# Designing a minibinder against a cyclic phosphodiesterase-like protein from Shimia

Target sequence: MNTSADLFSLWLLLPPDVSKRLRQHINRLSELADSPRFEPHITIASDLTWEDCLEIEHKASILNCTQEDTLRFDRIAWGERYFQSIYLPVRLPAPIAALREEAFAKRDVQPDFPPHISVAYGAKKSPELGAPIAEIEDEFSGLQTAIGSFALVASSENRPISQWKILRTTSARIHNPD

Starting binder sequence: MRRYPRNWSLYDLLQLFLRERGLYPYPEGSAALESEREAVRAFRQGKRPEEALSPEAYAEFQEFVRRRRR

Predicted complex (target, then binder):
């Protein structure tokens, strides 16, 4: 039985077209690698109380990003931790990287993992993944894309992944330079 | 174990537990029980330990976690 207070997360989502493609790849890897299905995202804050998560969400809502504040995807990486199993490292624009750093400062522990988009959790890794992974690499490695929305999420280490749920989204402010 | 402030999730501990039993990343050899194979599949699908493991295995997992919370 979970006796602790509910914990929450803040995700940065990708633009809808990018998210749709990532979701298709996540779903395919779910079948091939015995990984759960989940919504593609970049974790900005994790395992915070509701109040702390709302504070970070508010700060996200008033960030002044520009169209030059883009996400850049790196090559597929493989890890040994459950939540860092097969993923795309990402380079965050400076305002969002700073927000992420602040959010993780609210936790007991500092993040030991850089920003990324997972495409599989706890994956059963096998040679059959070569072609699917090459396809993801070809489509996303080096891609620059706009930031999407921020999502307040019922997601924590103590929730079954099938019960993770986006509670609401807030668009990032994009300021056009003169 | 102290609440491991070391960024380990319950899923990481379950993965370690299964690995130490030769079940992760996949069951070794033909000796694994069907319930153990089902547990690994459930784990990969994001089920919680109490859902993924048989009652007997879950008790062992709870002891495994307890030993690491010192």

All structures and binding outcomes here are computed predictions, and none is measured in an experiment.

## Design 1: Tyr11Lys

Q: Would Tyr11Lys outcompete the starting binder, our first baseline?

A: No, it is predicted to lose. Tyr11, in the binder's first helix, rests against the target's Tyr82 and Phe83. With lysine, the model cannot place the binder reliably. A charged side chain probably suits this aromatic patch poorly.

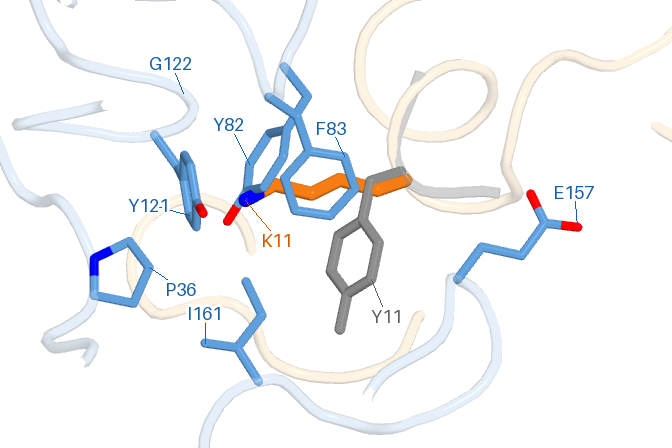
Tyr11Lys laid onto the baseline's pose near target Tyr82 and Phe83, with the old side chain gray, the new one orange and target residues blue. In every panel, a dashed line is a polar contact in that particular model; the description keeps to bonds found in a majority of the models.

## Design 2: Arg19Met

Q: Is Arg19Met worth making?

A: Not for binding, as no change is expected. Arg19, in the first helix, only grazes the target's Glu80, and methionine finds no lasting partner. The positive charge seems to contribute little here.

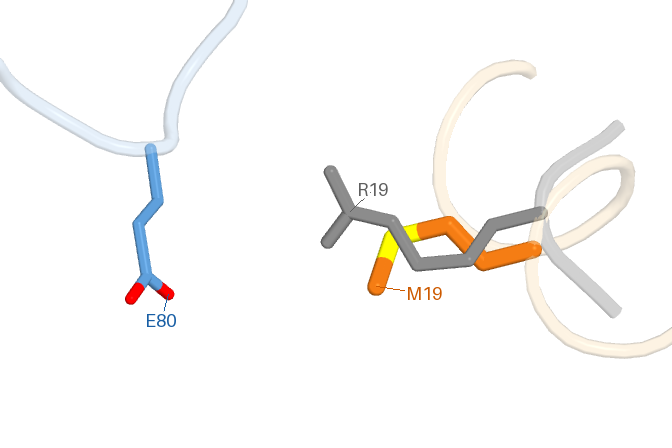
Arg19Met beside target Glu80.

## Design 3: Tyr24Asp

Q: What does Tyr24Asp mean for binding?

A: Predicted binding is essentially unaltered. The binder's loop residue Tyr24 hydrogen-bonds to the backbone of target Gly122, while aspartate makes no consistent contact. That bond may be dispensable, or offset as the binder's Tyr26 settles against Gly122.

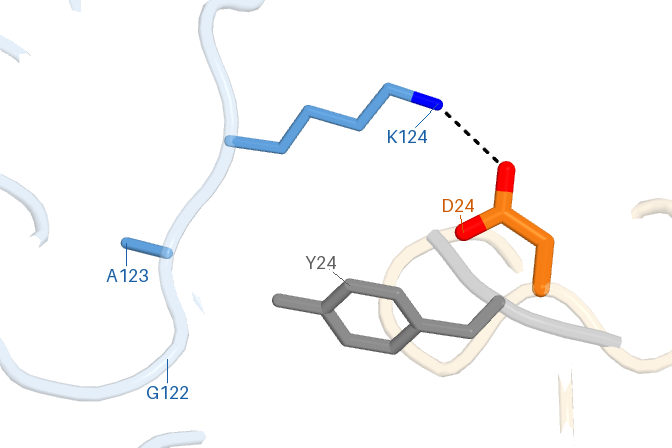
Tyr24Asp with target Gly122, Ala123 and Lys124.

## Design 4: Trp8Tyr/Phe43Leu

Q: Would Trp8Tyr/Phe43Leu tighten or loosen the grip on the target?

A: Tighten it, the model predicts, and this becomes the baseline. In the binder's opening loop, Trp8 only skims target Arg81 and Glu157, whereas tyrosine lies against Arg81. In the second helix, Leu43 keeps phenylalanine's contact with target Tyr82 and adds a hydrogen bond to it from its own backbone. Smaller side chains may allow a closer fit, but neither change can be credited alone.

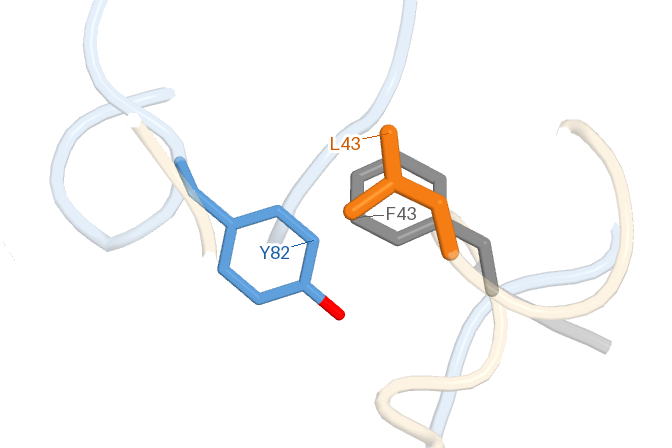
Phe43Leu beside target Tyr82.

## Design 5: Arg48Thr

Q: If the baseline acquires Arg48Thr, which way would binding move?

A: Sharply upward in the prediction, so the change is kept. The binder's loop residue Arg48 touches target Asn158 and Pro160 and hydrogen-bonds to the Asn158 backbone. Threonine gives up that bond and nestles against Arg159 and Pro160. The binder's Leu10, Tyr11 and Glu51 also gain contact with target Glu157, Ile161 and Pro160, respectively. A short, neutral side chain plausibly lets this whole stretch of the target draw nearer.

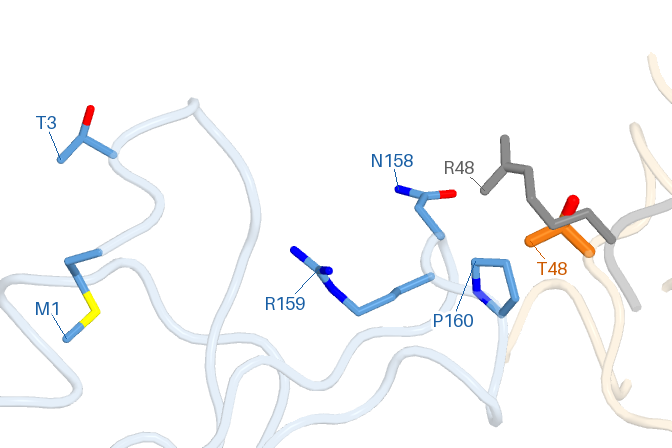
Arg48Thr with target Asn158, Arg159 and Pro160.

## Design 6: Gln15His

Q: Would Gln15His outcompete the baseline?

A: No, it is predicted to lose heavily. Gln15, in the first helix, hydrogen-bonds to the backbone of target Glu80 and leans on Tyr82. The histidine variant yields no trustworthy binding arrangement. Its stiffer ring may be harder to accommodate in this baseline, though the contacts cannot establish that.

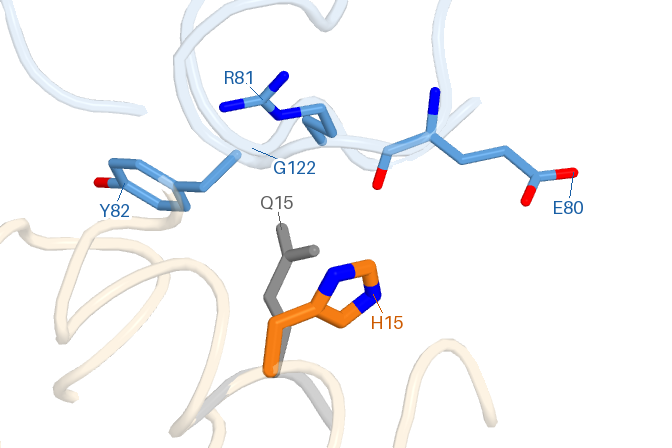
Gln15His with target Glu80, Arg81 and Tyr82.

## Design 7: Gly46Tyr

Q: Is Gly46Tyr worth making?

A: Probably not, as binding is predicted to fall steeply. Gly46, in the loop after the binder's second helix, forms a backbone-to-backbone hydrogen bond with target Ile161. With tyrosine, the model finds no convincing complex. Glycine permits close approach and unusual backbone angles, and a bulky ring could spoil either.

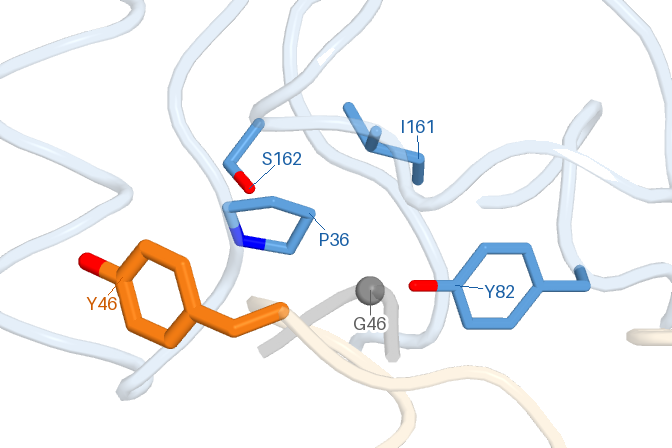
Gly46Tyr laid onto the baseline's pose near target Pro36, Tyr82, Ile161 and Ser162.

## Design 8: Gln15Arg

Q: What does Gln15Arg mean for binding?

A: Predicted binding is reduced. Arginine loses glutamine's hydrogen bond to the target's Glu80 backbone and only brushes Glu80 and Tyr82. The binder's Tyr11 also loses its hold on target Arg159 and Ile161. Although Glu80 is acidic, the site seems to reward fit to its backbone more than an opposite charge.

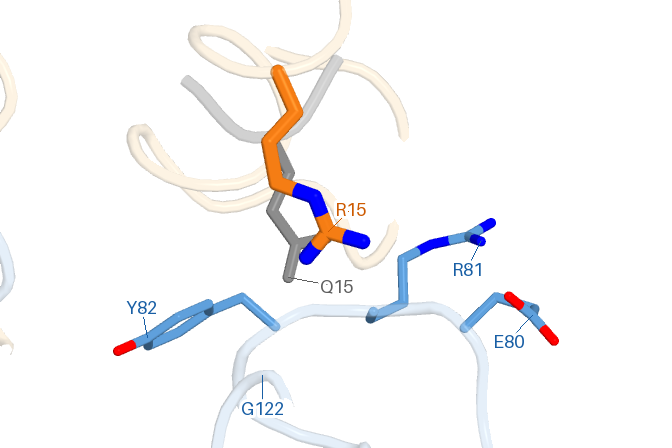
Gln15Arg with target Glu80, Arg81 and Tyr82.

## Design 9: Gln45Glu

Q: Would Gln45Glu tighten or loosen the grip?

A: Loosen it considerably, according to the model. At this second-helix position, glutamine and glutamate both make only glancing contact with target Pro36, so the contacts do not explain the drop. Repulsion from the target's nearby Asp34 is one possibility.

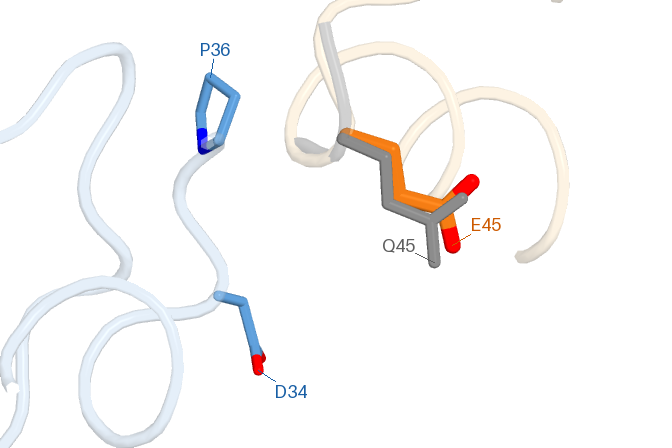
Gln45Glu with target Asp34 and Pro36.

## Design 10: Tyr11Gln

Q: If the baseline acquires Tyr11Gln, which way would binding move?

A: Far downward, the model suggests. The binder's Tyr11 now lies against target Tyr82, Phe83, Glu157 and Ile161 and hydrogen-bonds to the Arg159 backbone. Glutamine still touches Tyr82 and Phe83, but trades the rest for a bond to the Glu157 backbone. As with lysine, a strongly polar side chain seems a poor partner for these rings.

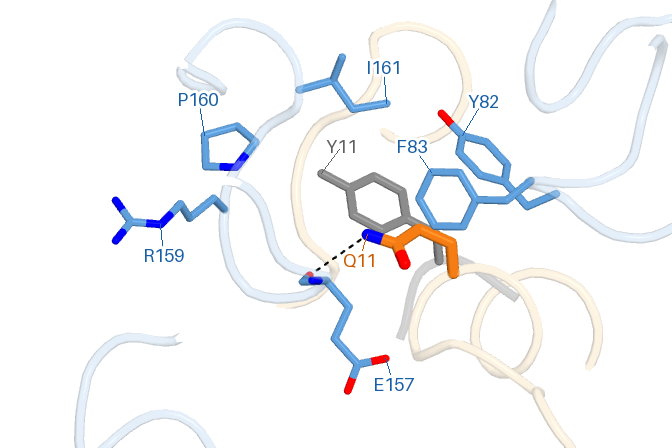
Tyr11Gln with target Tyr82, Phe83, Glu157, Arg159 and Ile161.

## Design 11: Tyr26Asp

Q: Would Tyr26Asp outcompete the baseline?

A: Yes, it is predicted to, and it becomes the new baseline. The binder's loop residue Tyr26 rests on target Lys124, while aspartate has no persistent target contact. The contacts therefore leave the gain unexplained, although longer-range attraction to the lysine could contribute.

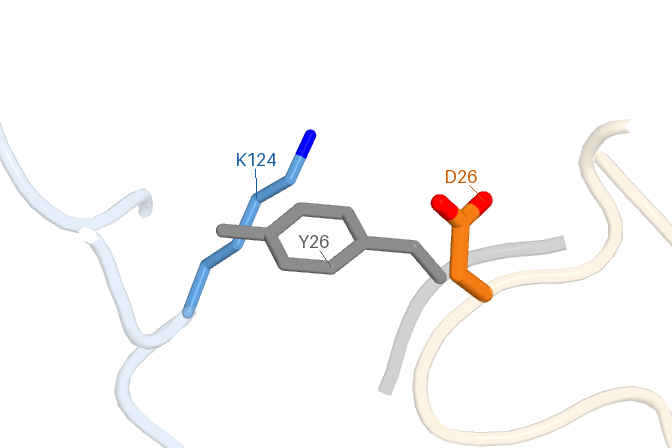
Tyr26Asp beside target Lys124.

## Design 12: Asn7Ser

Q: Is Asn7Ser worth making?

A: Probably, yes. A gain in binding is predicted, and the change is kept. Asn7, in the binder's opening loop, touches target Val109 and Asp112 and hydrogen-bonds to Asp112 and the Gln110 backbone. Serine keeps the Asp112 bond and a bond from its own backbone to target Arg81, and adds a side-chain bond to Arg81. Its compact hydroxyl may fit better between these charged residues, even though the binder's Asp12 loses its salt bridge to Arg81.

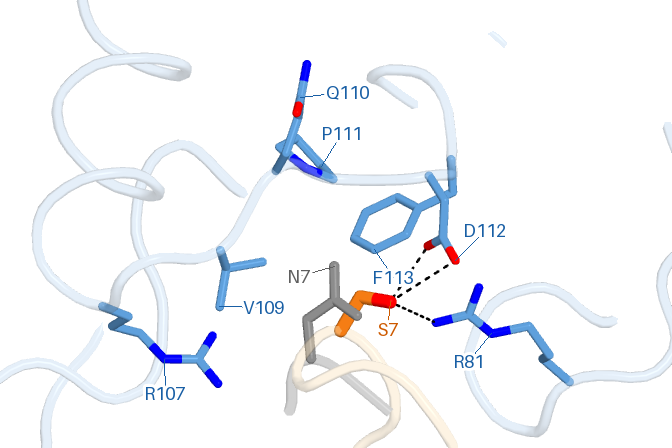
Asn7Ser with target Arg81, Val109, Gln110 and Asp112.

## Design 13: Glu51Gln

Q: What does Glu51Gln mean for binding?

A: Predicted binding is about the same, so glutamate stays. Both side chains at this binder loop position rest on target Pro160. Their shapes are similar, and a contact with proline probably has little use for charge.

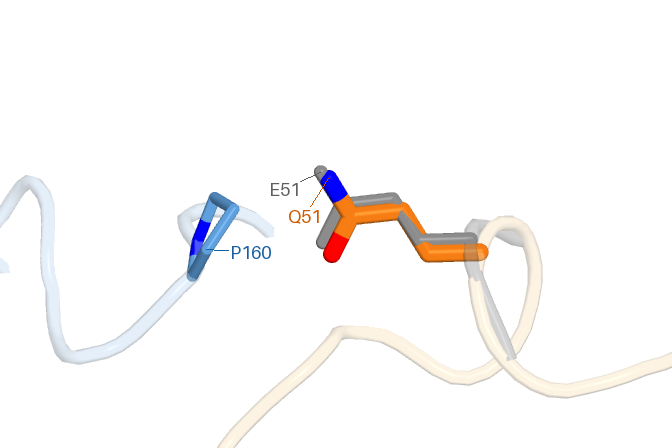
Glu51Gln beside target Pro160.

## Design 14: Asp12Ser

Q: Would Asp12Ser tighten or loosen the grip?

A: Neither, in the prediction, and aspartate stays. Asp12, in the first helix, hydrogen-bonds to the backbone of target Tyr82, and serine does likewise. With the salt bridge to target Arg81 already gone, a small polar group appears sufficient.

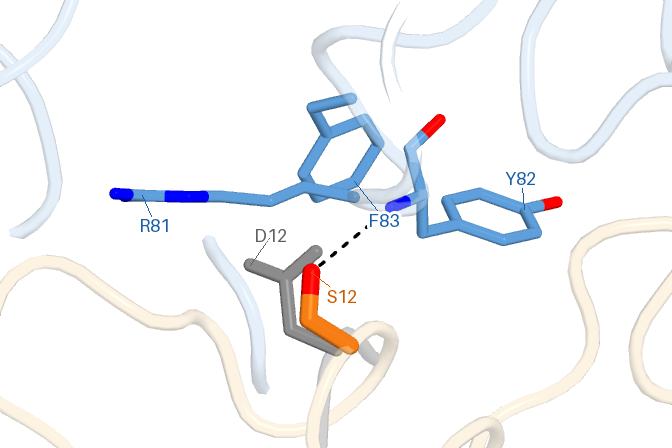
Asp12Ser with target Arg81, Tyr82 and Phe83.

## Design 15: Tyr11Met

Q: If the baseline acquires Tyr11Met, which way would binding move?

A: It is expected to stay flat, so tyrosine remains. Methionine keeps the packing against target Tyr82 and Phe83 but loses the contacts with Glu157, Arg159 and Ile161. Meanwhile, the binder's Asp12 gains contact with target Arg81 and the Phe83 backbone. Since lysine and glutamine fare worse on earlier baselines, the main need here seems to be hydrophobic surface, which need not be aromatic.

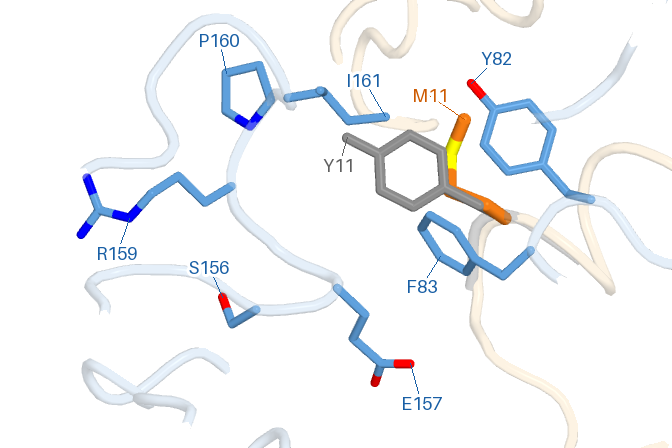
Tyr11Met with target Tyr82, Phe83, Glu157, Arg159 and Ile161.

## Design 16: Gln15His

Q: Would Gln15His outcompete the baseline that now carries Tyr26Asp and Asn7Ser?

A: Plausibly not, as they look evenly matched in the model, and glutamine stays. This time histidine reproduces both the hydrogen bond to the target's Glu80 backbone and the contact with Tyr82. The contrast with Design 6 suggests that its fit depends on the rest of the binder, or that the earlier prediction overstates the penalty.

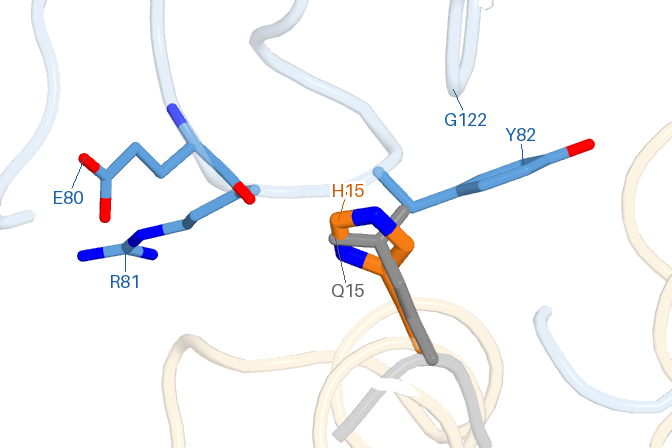
Gln15His with target Glu80, Arg81 and Tyr82.

## Design 17: Tyr24Trp

Q: Is Tyr24Trp worth making?

A: Probably, yes. Binding is predicted to improve, and this becomes the baseline. The binder's Tyr24 now only skims target Gly122 and Ala123, while tryptophan lies against Gly122. The binder's Tyr11, Asp12 and Arg44 also gain hydrogen bonds to the target backbone at Ile161, Phe83 and Gly122, respectively. A broad ring may cover glycine's exposed backbone well. Given the neutral result with aspartate, this looks like a bonus contact.

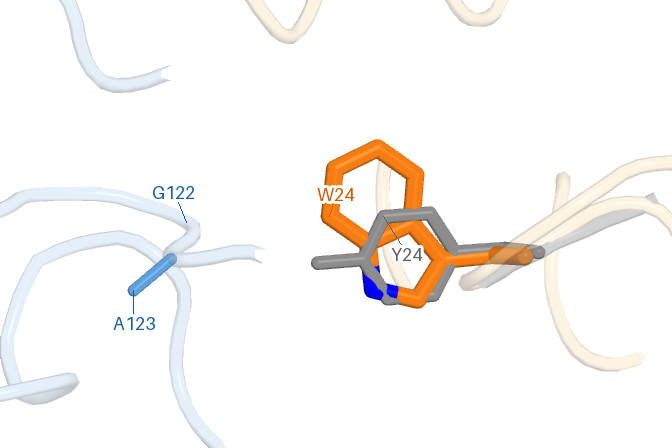
Tyr24Trp with target Gly122 and Ala123.

## Design 18: Leu10Asn/Leu43Ile

Q: What does Leu10Asn/Leu43Ile mean for binding?

A: Predicted binding is reduced, so neither change is kept. In the first helix, Asn10 preserves leucine's packing and backbone bond with target Glu157 and adds hydrogen bonds to Glu157 and Asn158. In the second, Ile43 retains its backbone bond to target Tyr82 but no longer packs against it. The binder's Tyr11 also loses its bond to the target's Ile161 backbone. Lost packing may outweigh the new polar contacts, but the effects of the two changes cannot be separated.

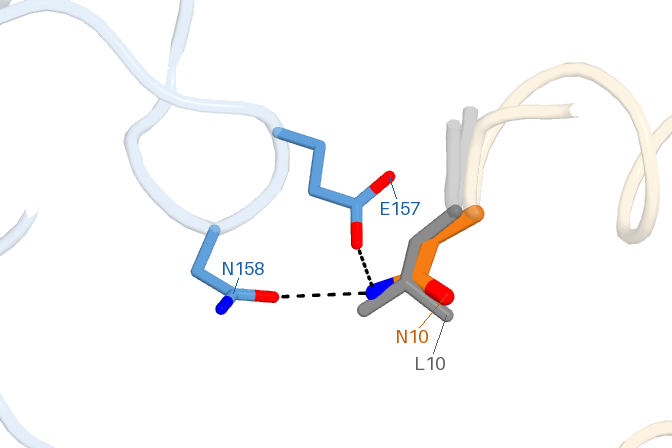
Leu10Asn with target Glu157 and Asn158.

## The best design and what the target wants

The best binder is Design 17, which carries Asn7Ser/Trp8Tyr/Tyr24Trp/Tyr26Asp/Phe43Leu/Arg48Thr. It is predicted to bind far better than the starting binder, and its interface is modelled with confidence.

Final sequence: MRRYPRSYSLYDLLQLFLRERGLWPDPEGSAALESEREAVRALRQGKTPEEALSPEAYAEFQEFVRRRRR

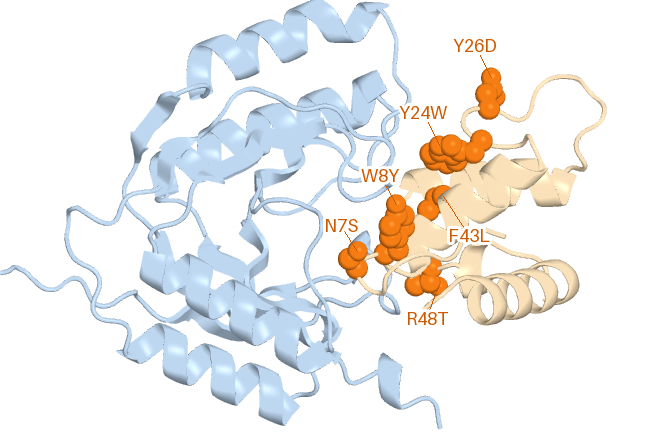
The whole final complex, with the target pale blue, the binder pale orange and side chains that differ from the start as orange spheres.

Around the target's Tyr82 and Phe83, the predictions favor hydrophobic packing, with tyrosine or methionine at binder position 11. Leucine at 43 and tyrosine at 8, against target Arg81, are favored as a pair. Hydrogen bonds complete this site: serine at 7 reaches target Arg81 and Asp112, aspartate or serine at 12 reaches the Tyr82 backbone, and glutamine at 15 reaches the Glu80 backbone more dependably than histidine.

Along the target's stretch from Glu157 to Ile161, the predictions favor close approach, with glycine at binder position 46 and a short threonine at 48. The binder's Leu10 holds Glu157, and position 51 accepts glutamate or glutamine. Near target Gly122 and Lys124, they favor tryptophan at 24 and aspartate at 26. The binder's Arg44 also contacts this region, but its importance is untested.

The predictions weigh against lysine or glutamine at binder position 11, arginine at 15 or 48, glutamate at 45, a bulky ring at 46, and asparagine at 10 combined with isoleucine at 43.